# Two helices on a nitrite reductase: what each substitution did

The target is an NO-forming nitrite reductase from Verrucomicrobiaceae, an enzyme that reduces nitrite to nitric oxide. The sequence used here may be one domain of it.

Target sequence: MKKLVTHLLAAACVLPLSSLVHADDSASISRGQAVYMQVCFACHQPTGMGLPPMFPALASSDWVNAKKPDRIIRMVLHGFTGPITINGKPFTSPAPLMPAQGNALNDAQIADVLTYVRNSFGNKADAVTPDQVKAIREAEKARTAMWTEAEITKIPTE

The binder is a 63-residue minibinder built mostly from two helices.

Starting design: DEERRERKEREYREIFKFIKRQSIKQFRQYKKENNDDDDDDDDKIIKNIERQMKLVYKAMLKQ

This is the structural model for those sequences.
């Protein structure tokens, strides 16, 4: 009489869905990096640290890490002008302007670059989809002015 | 008022020349630190840096 017990531990489902990087998100991040290098990095720099005092950091920015990306989508589409408060601190630049990119970038490119920024430089936030950008572009299609802080802070961050 | 506008234009031109030079420098440093030897895109990226600085400069003049 013998008991040979083979203790074989089968690790099933070690990767919960919430801890996986979706394949579409990884591809979006890669495409977004290419857009960032062509459009955004001139001001925000390859490190996302900006060029103080001229241009602010994207790293650890409360604007970038907001639950909803609706404000930064608007800033990319129509631009931003004037002083801005980041992480509770005023950022005052001699060139307080971020140019609009809505005519140069399509909805997918804007989604991809914002997904890259929200997941780079130490940031971690939900991906941005082309449908989110499309909805906001349509909602703001009559707008011709750049955003100011006073105006854009009426948009929810939830 | 003409003198004031010309002074504003000179100031902005010098600021954005400086920022352009810094951005090109940072791009080249980034490539060096990441062992990126792809030369075909360099001129395109540098041209896009110049284009973005020109957009900001023109927008600042309109304010």
């Amino acid at each position: 009489m013998k008991k040979l017990v083979t203790h074989l531990l089968a690790a099933a489902c070690v990767l919960p869905l919430s801890s996986l990087v979706h394949a579409d998100d990884s591809a979006s991040i890669s495409r977004g990096q290419a857009v960032y290098m062509q459009v955004c990095f001139a001001c925000h720099q390859p490190t996302g640290m900006g060029l103080p005092p001229m241009f602010p950091a994207l790293a650890s920015s409360d604007w970038v890490n907001a639950k909803k990306p609706d404000r930064i989508i608007r800033m990319v589409l129509h631009g931003f002008t004037g002083p801005i408060t980041i992480n509770g601190k005023p950022f005052t630049s001699p060139a307080p302007l971020m140019p609009a990119q809505g005519n140069a970038l399509n909805d997918a490119q804007i989604a991809d670059v914002l997904t890259y920024v929200r997941n780079s430089f130490g940031n971690k936030a939900d991906a941005v989809t082309p449908d989110q950008v499309k909805a906001i572009r349509e909602a703001e299609k009559a707008r011709t002015a750049m955003w100011t802080e006073a105006e854009i802070t009426k948009i929810p961050t939830e | 008022d003409e003198e004031r506008r010309e002074r504003k234009e000179r100031e902005y031109r010098e600021i954005f020349k400086f920022i352009k030079r810094q951005s090109i420098k940072q791009f080249r440093q980034y490539k060096k630190e990441n062992n990126d030897d792809d030369d075909d895109d360099d001129d395109k990226i540098i041209k896009n840096i110049e284009r973005q600085m020109k957009l900001v400069y023109k927008a600042m003049l309109k304010q």

Everything below, structures and binding outcomes alike, was computed by structure prediction; none of it was measured.

In the starting model, both helices lay across a largely nonpolar surface. On helix 1, the binder's Ile15, Phe16 and Ile19 met the target's Met54, Phe55, Leu51 and Ala95. Further along, Ser23 hydrogen-bonded to the backbone of the target's Ala42 and to its Gln45, while Phe27 lay against Phe41 and Tyr30 reached Gln33, Met37 and Pro46. On helix 2, Asn48, Ile49, Gln52 and Met53 covered the target's Gln38 to Ala42 region, and Val56, Ala59 and Met60 covered Ala95 to Pro99. Gln63, just past the helix, hydrogen-bonded to the target's Thr81.

## Helix 1 beside Leu51, Met54 and Phe55

The first mutant paired I19A with Q26N. The predicted effect on binding, judged against the starting design, was a large improvement, and the mutant became the template. Ile19 had pressed against the target's Leu51, Met54 and Phe55; Ala19 made only marginal contact with them. Gln26 had rested on Pro46, whereas Asn26 hydrogen-bonded to Gln45. The smaller residue at 19 may have relieved crowding, since the binder's Phe16 now also met Met54 and its Met53 met Phe55. The pair leaves the credit unassigned.

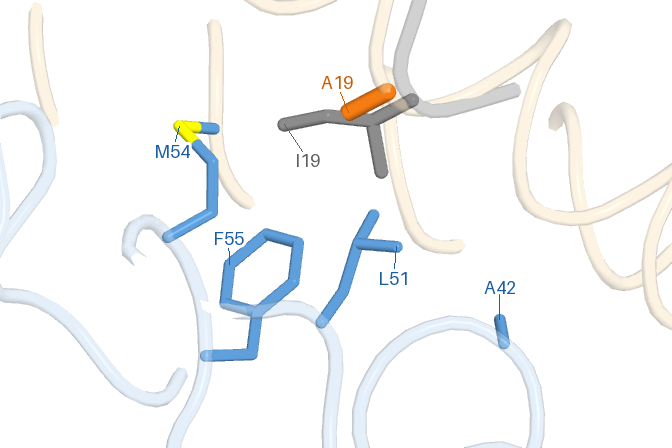
I19A beside the target's Ala42, Leu51, Met54 and Phe55, with the old side chain in gray, the new one in orange and the target's residues in blue. The close-ups each come from a single predicted structure, whose polar contacts are dashed; the description keeps to bonds found in a majority of the models.

Next came F16E. This mutant was predicted to bind the target about as well as the template, which stayed in place. Phe16 had touched the target's Met54 and Ala95; Glu16 touched nothing consistently. Neighbors shifted, with Ile15 reaching Pro94, Phe18 reaching Met54 and Ala19 reaching Phe55. Those new nonpolar contacts may have made up for the lost aromatic ring.

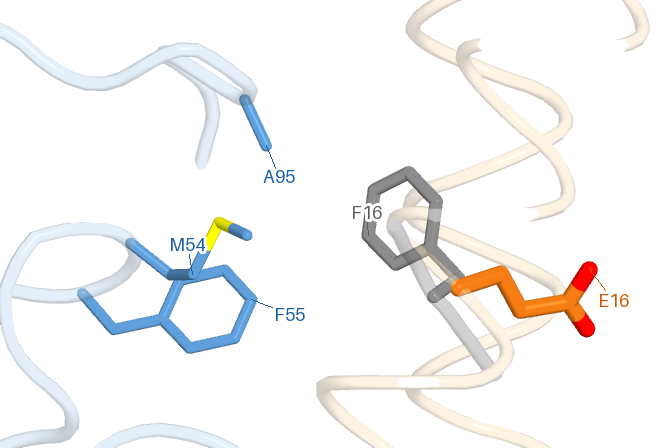
F16E beside the target's Met54, Phe55 and Ala95.

## The Leu97 end, the Phe41 face and Pro46

A59W/Q63H changed the far end of helix 2 and the residue beyond it. The mutant was modelled as a much weaker binder than the template, which was kept. Trp59 still met the target's Leu97 and added Met146, but His63 lost Gln63's hydrogen bond to Thr81 and its contact with Leu97. Contacts from Asn48 to Gln38, Gln52 to Val39 and Met60 to Leu97 also disappeared. Trp is far larger than Ala and may have disturbed the fit, though the pair cannot separate its effect from that of His63.

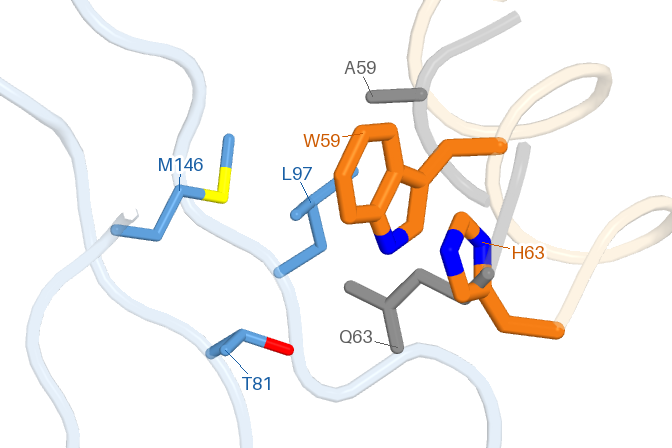
A59W and Q63H beside the target's Thr81, Leu97 and Met146.

F16W/F27N altered two aromatic positions on helix 1. Together they were predicted to weaken binding to the target greatly, so the template did not change. Trp16 traded the target's Met54 and Ala95 for Phe55. Phe27 had lain against Met37 and Phe41, while Asn27 only grazed Met37 and Pro46. A short polar side chain is a poor substitute for an aromatic ring on a nonpolar patch, which may explain part of the loss. Neither substitution was tested alone.

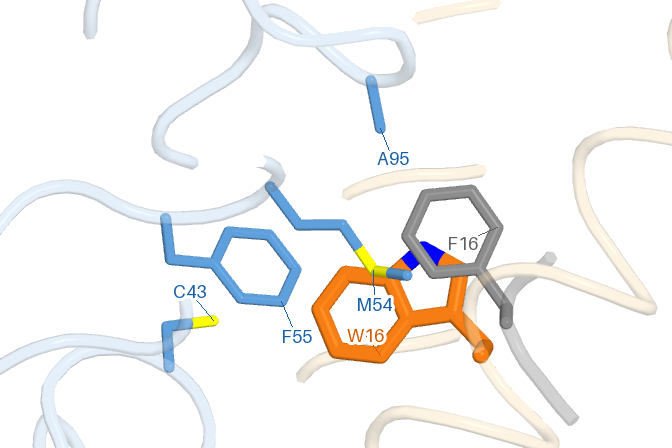
F16W beside the target's Cys43, Met54, Phe55 and Ala95.

Y30Q/N48D followed. Applied to this binder, the pair was predicted to be neutral for binding the target, and the template stayed. Gln30 kept Tyr30's contact with the target's Pro46, and Asp48 kept Asn48's contact with Gln38. With both contacts preserved, the flat result is unsurprising, and it suggests that Pro46 does not demand an aromatic partner.

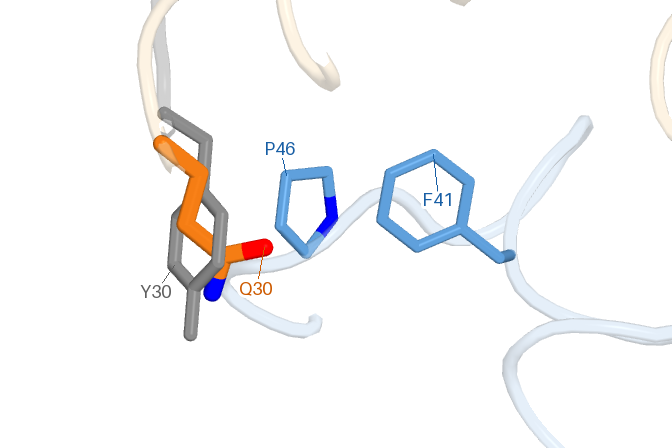
Y30Q beside the target's Phe41 and Pro46.

## Helix 2, from position 45 to position 60

I45K/M60L placed a charged residue near one end of helix 2 and a branched nonpolar one near the other. The mutant was predicted to bind the target more avidly than the template, and it became the new one. Lys45 touched the target's Met37 as well as the Phe41 that Ile45 had met. Leu60 kept Ala95 and Leu97 but gave up Pro96, while Asn48 now hydrogen-bonded to the backbone of Gln38. Lysine's long hydrocarbon chain can lie along nonpolar residues, which may have helped, but the gain belongs to the pair.

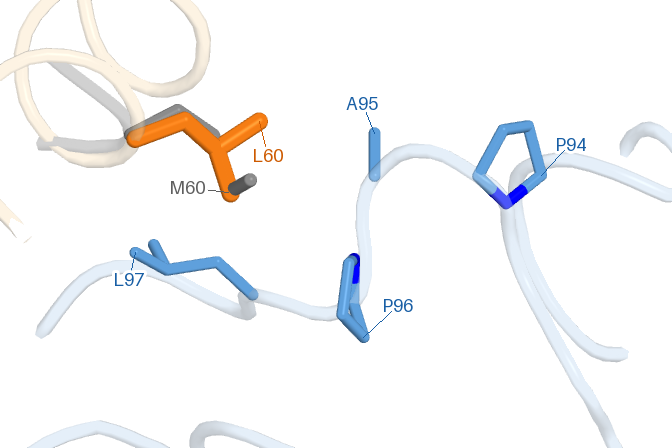
M60L beside the target's Pro94, Ala95, Pro96 and Leu97.

Y12M/I49F touched both helices. The predicted effect on binding, judged against the template, was a large reduction, and the template stayed. Met12 was as marginal to the target's Pro94 as Tyr12 had been, and Phe49 still met Phe41 and Ala42. Around it, however, Lys45 lost Met37 and Phe41, and Asn48 lost its hydrogen bond to the backbone of Gln38. The bulkier Phe49 may have pushed these neighbors aside, although Met12 changed at the same time.

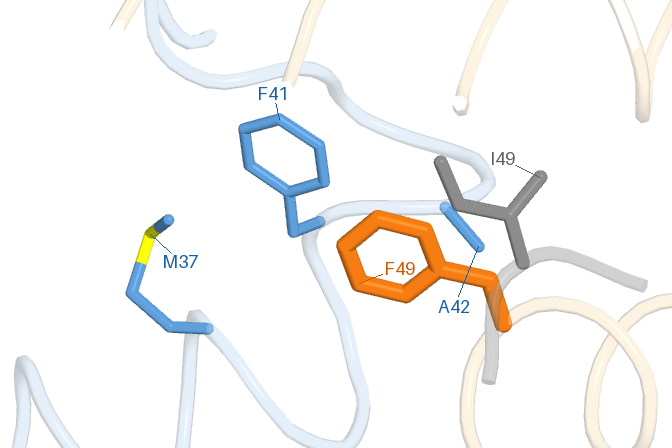
I49F beside the target's Met37, Phe41 and Ala42.

## The Pro94 to Pro99 stretch

I15Y was a single substitution on helix 1. The mutant was predicted to bind the target about as well as the template, which was retained. Ile15 had met the target's Met54; Tyr15 did too, and added Pro94. Both side chains offer a nonpolar surface to this spot, which may be why the exchange made little difference.

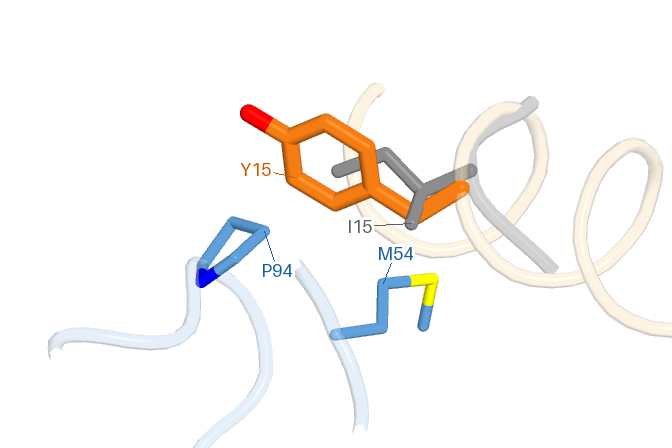
I15Y beside the target's Met54 and Pro94.

L60N tested a polar residue near the end of helix 2. In the predictions, this mutant was no different from the template in binding, and the template stayed. Asn60 still touched the target's Ala95 and Leu97 and gained a hydrogen bond to the backbone of Leu97. Elsewhere, Tyr12 hydrogen-bonded to the backbone of Pro94 and Met53 reached Cys43, but Val56 lost Leu97. The new polar contacts may have offset the loss of nonpolar surface.

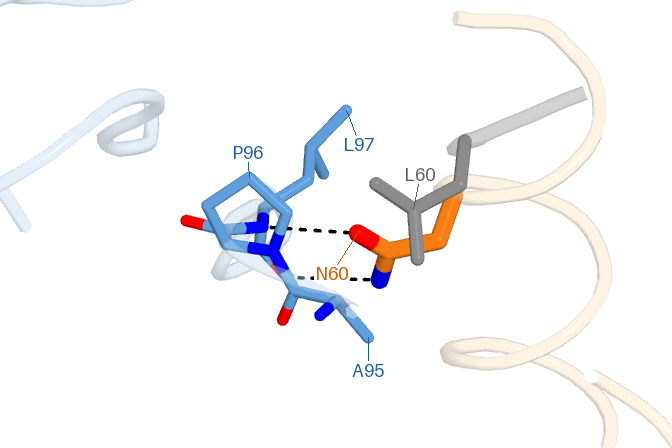
L60N beside the target's Ala95, Pro96 and Leu97.

Y12W/V56Q changed one residue on each helix. The pair was predicted to weaken binding to the target, and the template was kept. Trp12 gained a hydrogen bond to the backbone of the target's Pro94. Val56 had met Leu97 and Pro99; Gln56 kept Pro99 but exchanged Leu97 for Cys43, and Phe27 lost Met37. Polar Gln is less suited than Val to a nonpolar surface, a plausible but unisolated cause.

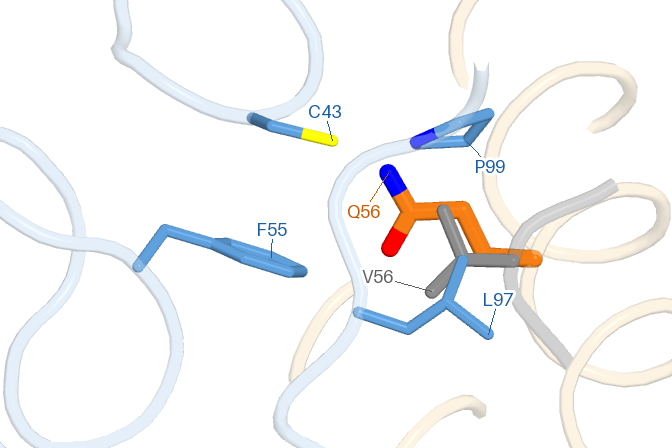
V56Q beside the target's Cys43, Phe55, Leu97 and Pro99.

## Positions 16 and 19, then position 48

F16Y/A19I put the larger residue back at 19 and added a hydroxyl at 16. Applied to this binder, the pair was predicted to be strongly detrimental to binding the target, so the template stayed. Ile19 regained the target's Leu51, Met54 and Phe55, and Met53 gained Ala42 and Cys43, while Tyr16 lost Met54 and Ala95. Contacts alone do not explain the drop. Glu16 had lost the same two contacts without a predicted cost, so the bulk of Ile19 is the likelier suspect, though not a proven one.

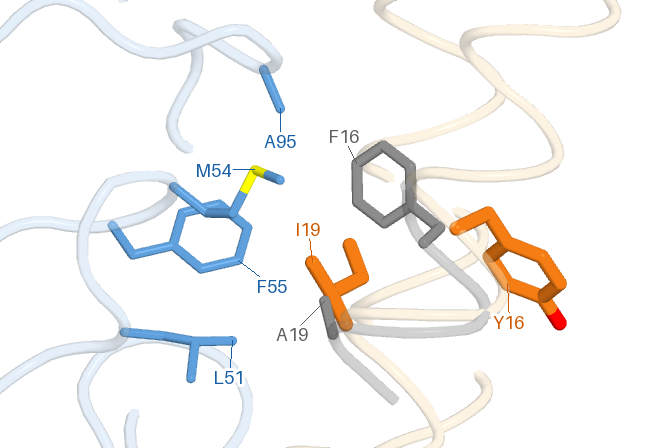
F16Y and A19I beside the target's Leu51, Met54, Phe55 and Ala95.

N48I was made alone on helix 2. The mutant was predicted to bind the target more avidly than the template, and it took over that role. Asn48 had hydrogen-bonded to the backbone of the target's Gln38; Ile48 gave that up and instead lay against Gln38 and Phe41. A nonpolar side chain probably suits the aromatic Phe41 better than a polar one does.

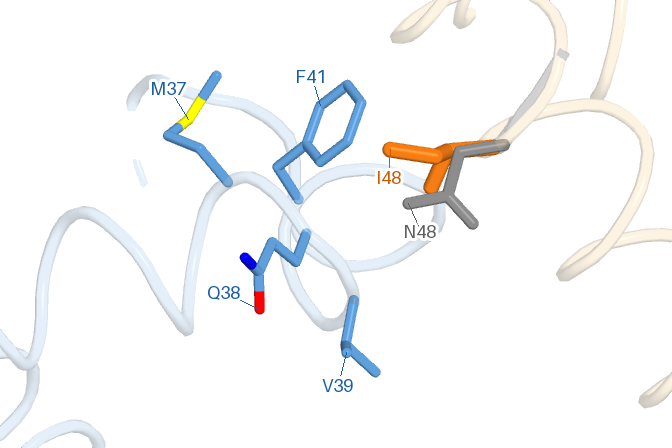
N48I beside the target's Met37, Gln38, Val39 and Phe41.

## Met54, Phe55 and the polar rim

I15Y was then tried again, on the new template. Its predicted effect on binding, judged against that template, was neutral, and nothing was carried forward. Ile15 already met both the target's Met54 and Pro94 here, and Tyr15 met the same two. Again, either nonpolar surface seems to serve.

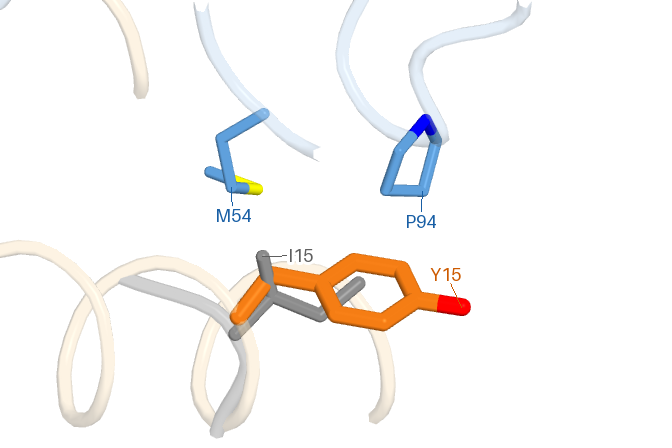
I15Y, on the newer template, beside the target's Met54 and Pro94.

D39E/M53F combined a substitution away from the target with one facing it. The mutant was predicted to bind the target about as well as the template, which stayed. Residue 39 made no lasting contact in either form. Met53 had met the target's Phe55; Phe53 added Ala42, Cys43 and Leu51. The contacts do not show why this broader coverage brought no predicted gain.

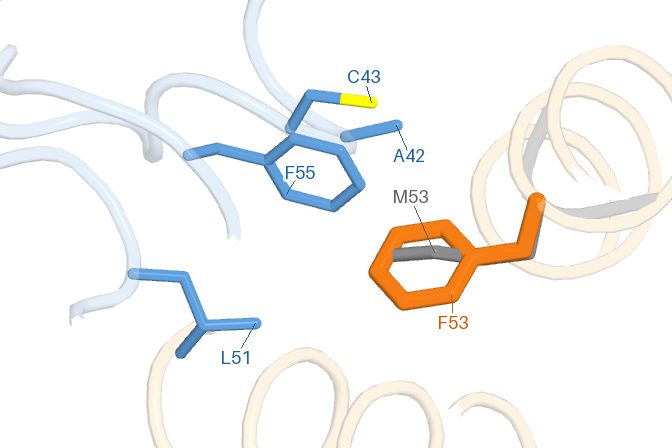
M53F beside the target's Ala42, Cys43, Leu51 and Phe55.

Q52R introduced a positive charge on helix 2. The mutant was modelled as no different from the template in binding, and the template remained. Arg52 kept Gln52's contact with the target's Ala42 and added hydrogen bonds to the backbone of Val39 and to Gln101. The cost of stripping water from a charged group may have cancelled their benefit.

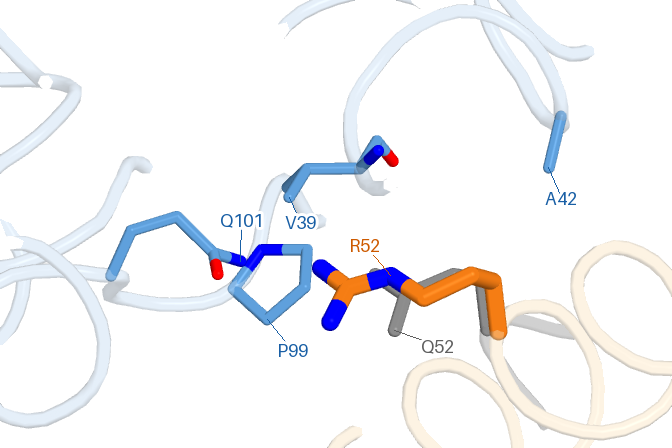
Q52R beside the target's Val39, Ala42, Pro99 and Gln101.

Y30F removed a single hydroxyl from helix 1. It was predicted to leave binding to the target unchanged, and the template stayed. Phe30 rested on the target's Pro46 just as Tyr30 had. The hydroxyl made no hydrogen bond to the target in this template, so little was there to lose.

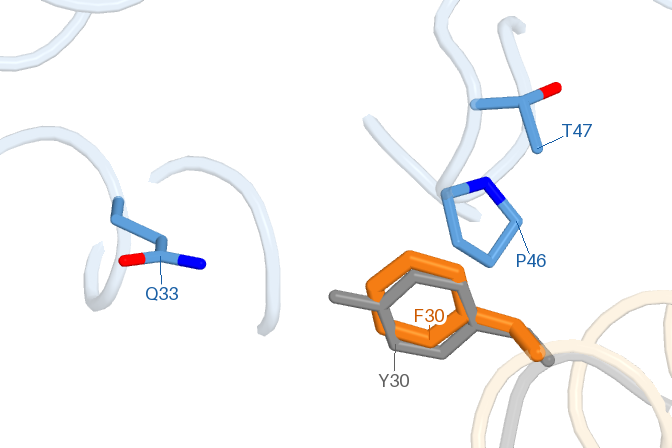
Y30F beside the target's Gln33, Pro46 and Thr47.

## Phe41 and Leu97 from both helices

F27Y/A59Q changed one residue on each helix. Applied to this binder, the pair was predicted to be neutral for binding the target, and the template was kept. Tyr27 still met the target's Met37 and Phe41, and Gln59 still met Leu97. Tyr retains the aromatic ring, which may be what matters most at 27.

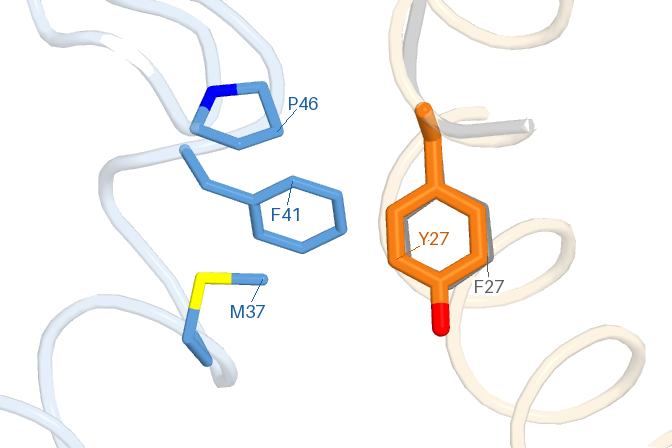
F27Y beside the target's Met37, Phe41 and Pro46.

M53L/A59M exchanged nonpolar residues for other nonpolar residues on helix 2. The mutant was predicted to bind the target about as well as the template, which again stayed. Leu53 kept the target's Phe55, and Met59 added Pro99 and Met146 to Leu97. Ser23, however, lost its hydrogen bond to the backbone of Ala42, which may have offset the added contact.

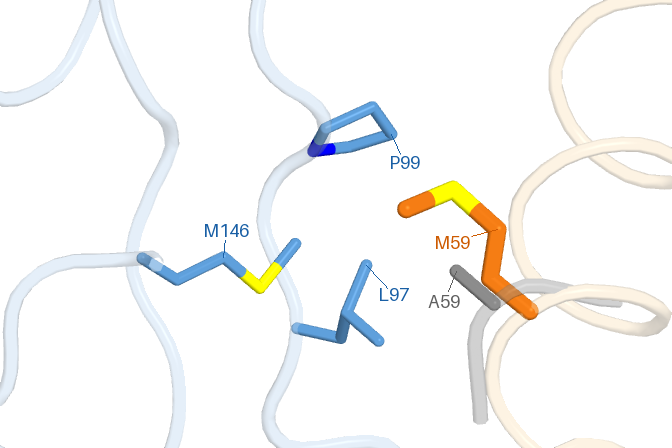
A59M beside the target's Leu97, Pro99 and Met146.

## The finished design

The best design overall was the N48I mutant, which carries I19A, Q26N, I45K, M60L and N48I. It was predicted to bind far better than the starting design, and its modelled interface was confident.

Final design: DEERRERKEREYREIFKFAKRQSIKNFRQYKKENNDDDDDDDDKKIKIIERQMKLVYKALLKQ

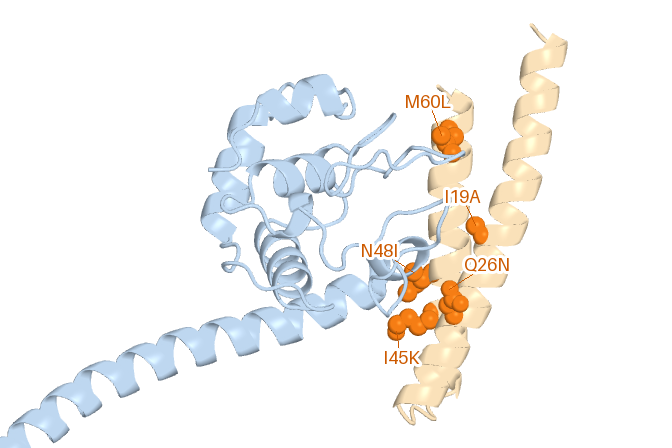
The whole final complex, with the target in pale blue, the binder in pale orange and the side chains that differ from the start as orange spheres.

## What this target wants from a binder

The predictions favor a nonpolar center around the target's Met37, Phe41 and Ala42. An aromatic residue at binder position 27 fits there: Tyr was tolerated, while Asn appeared only in a much weaker pair. Ile at 48 has the clearest support, having been tested alone. Ile is the safer choice at 49, since Phe featured in a large loss. Lys at 45 is promising, but it arrived together with Leu60.

Along Ala95, Leu97 and Pro99, the predictions favor Val at 56 and a modest side chain at 59, where Gln and Met were tolerated and Trp came with a large loss. Position 60 accepts either Leu or Asn.

Beside Leu51, Met54 and Phe55, small looks better than large at position 19, although both tests of it were pairs. Positions 15, 30, 52 and 53 appear forgiving. Position 16 accepted Glu alone, while Trp and Tyr there were seen only in losing pairs.

Above all, the predictions advise against bulk where the helices already sit close, and against swapping nonpolar side chains for polar ones at the center. Extra contacts alone were a poor guide to predicted gain.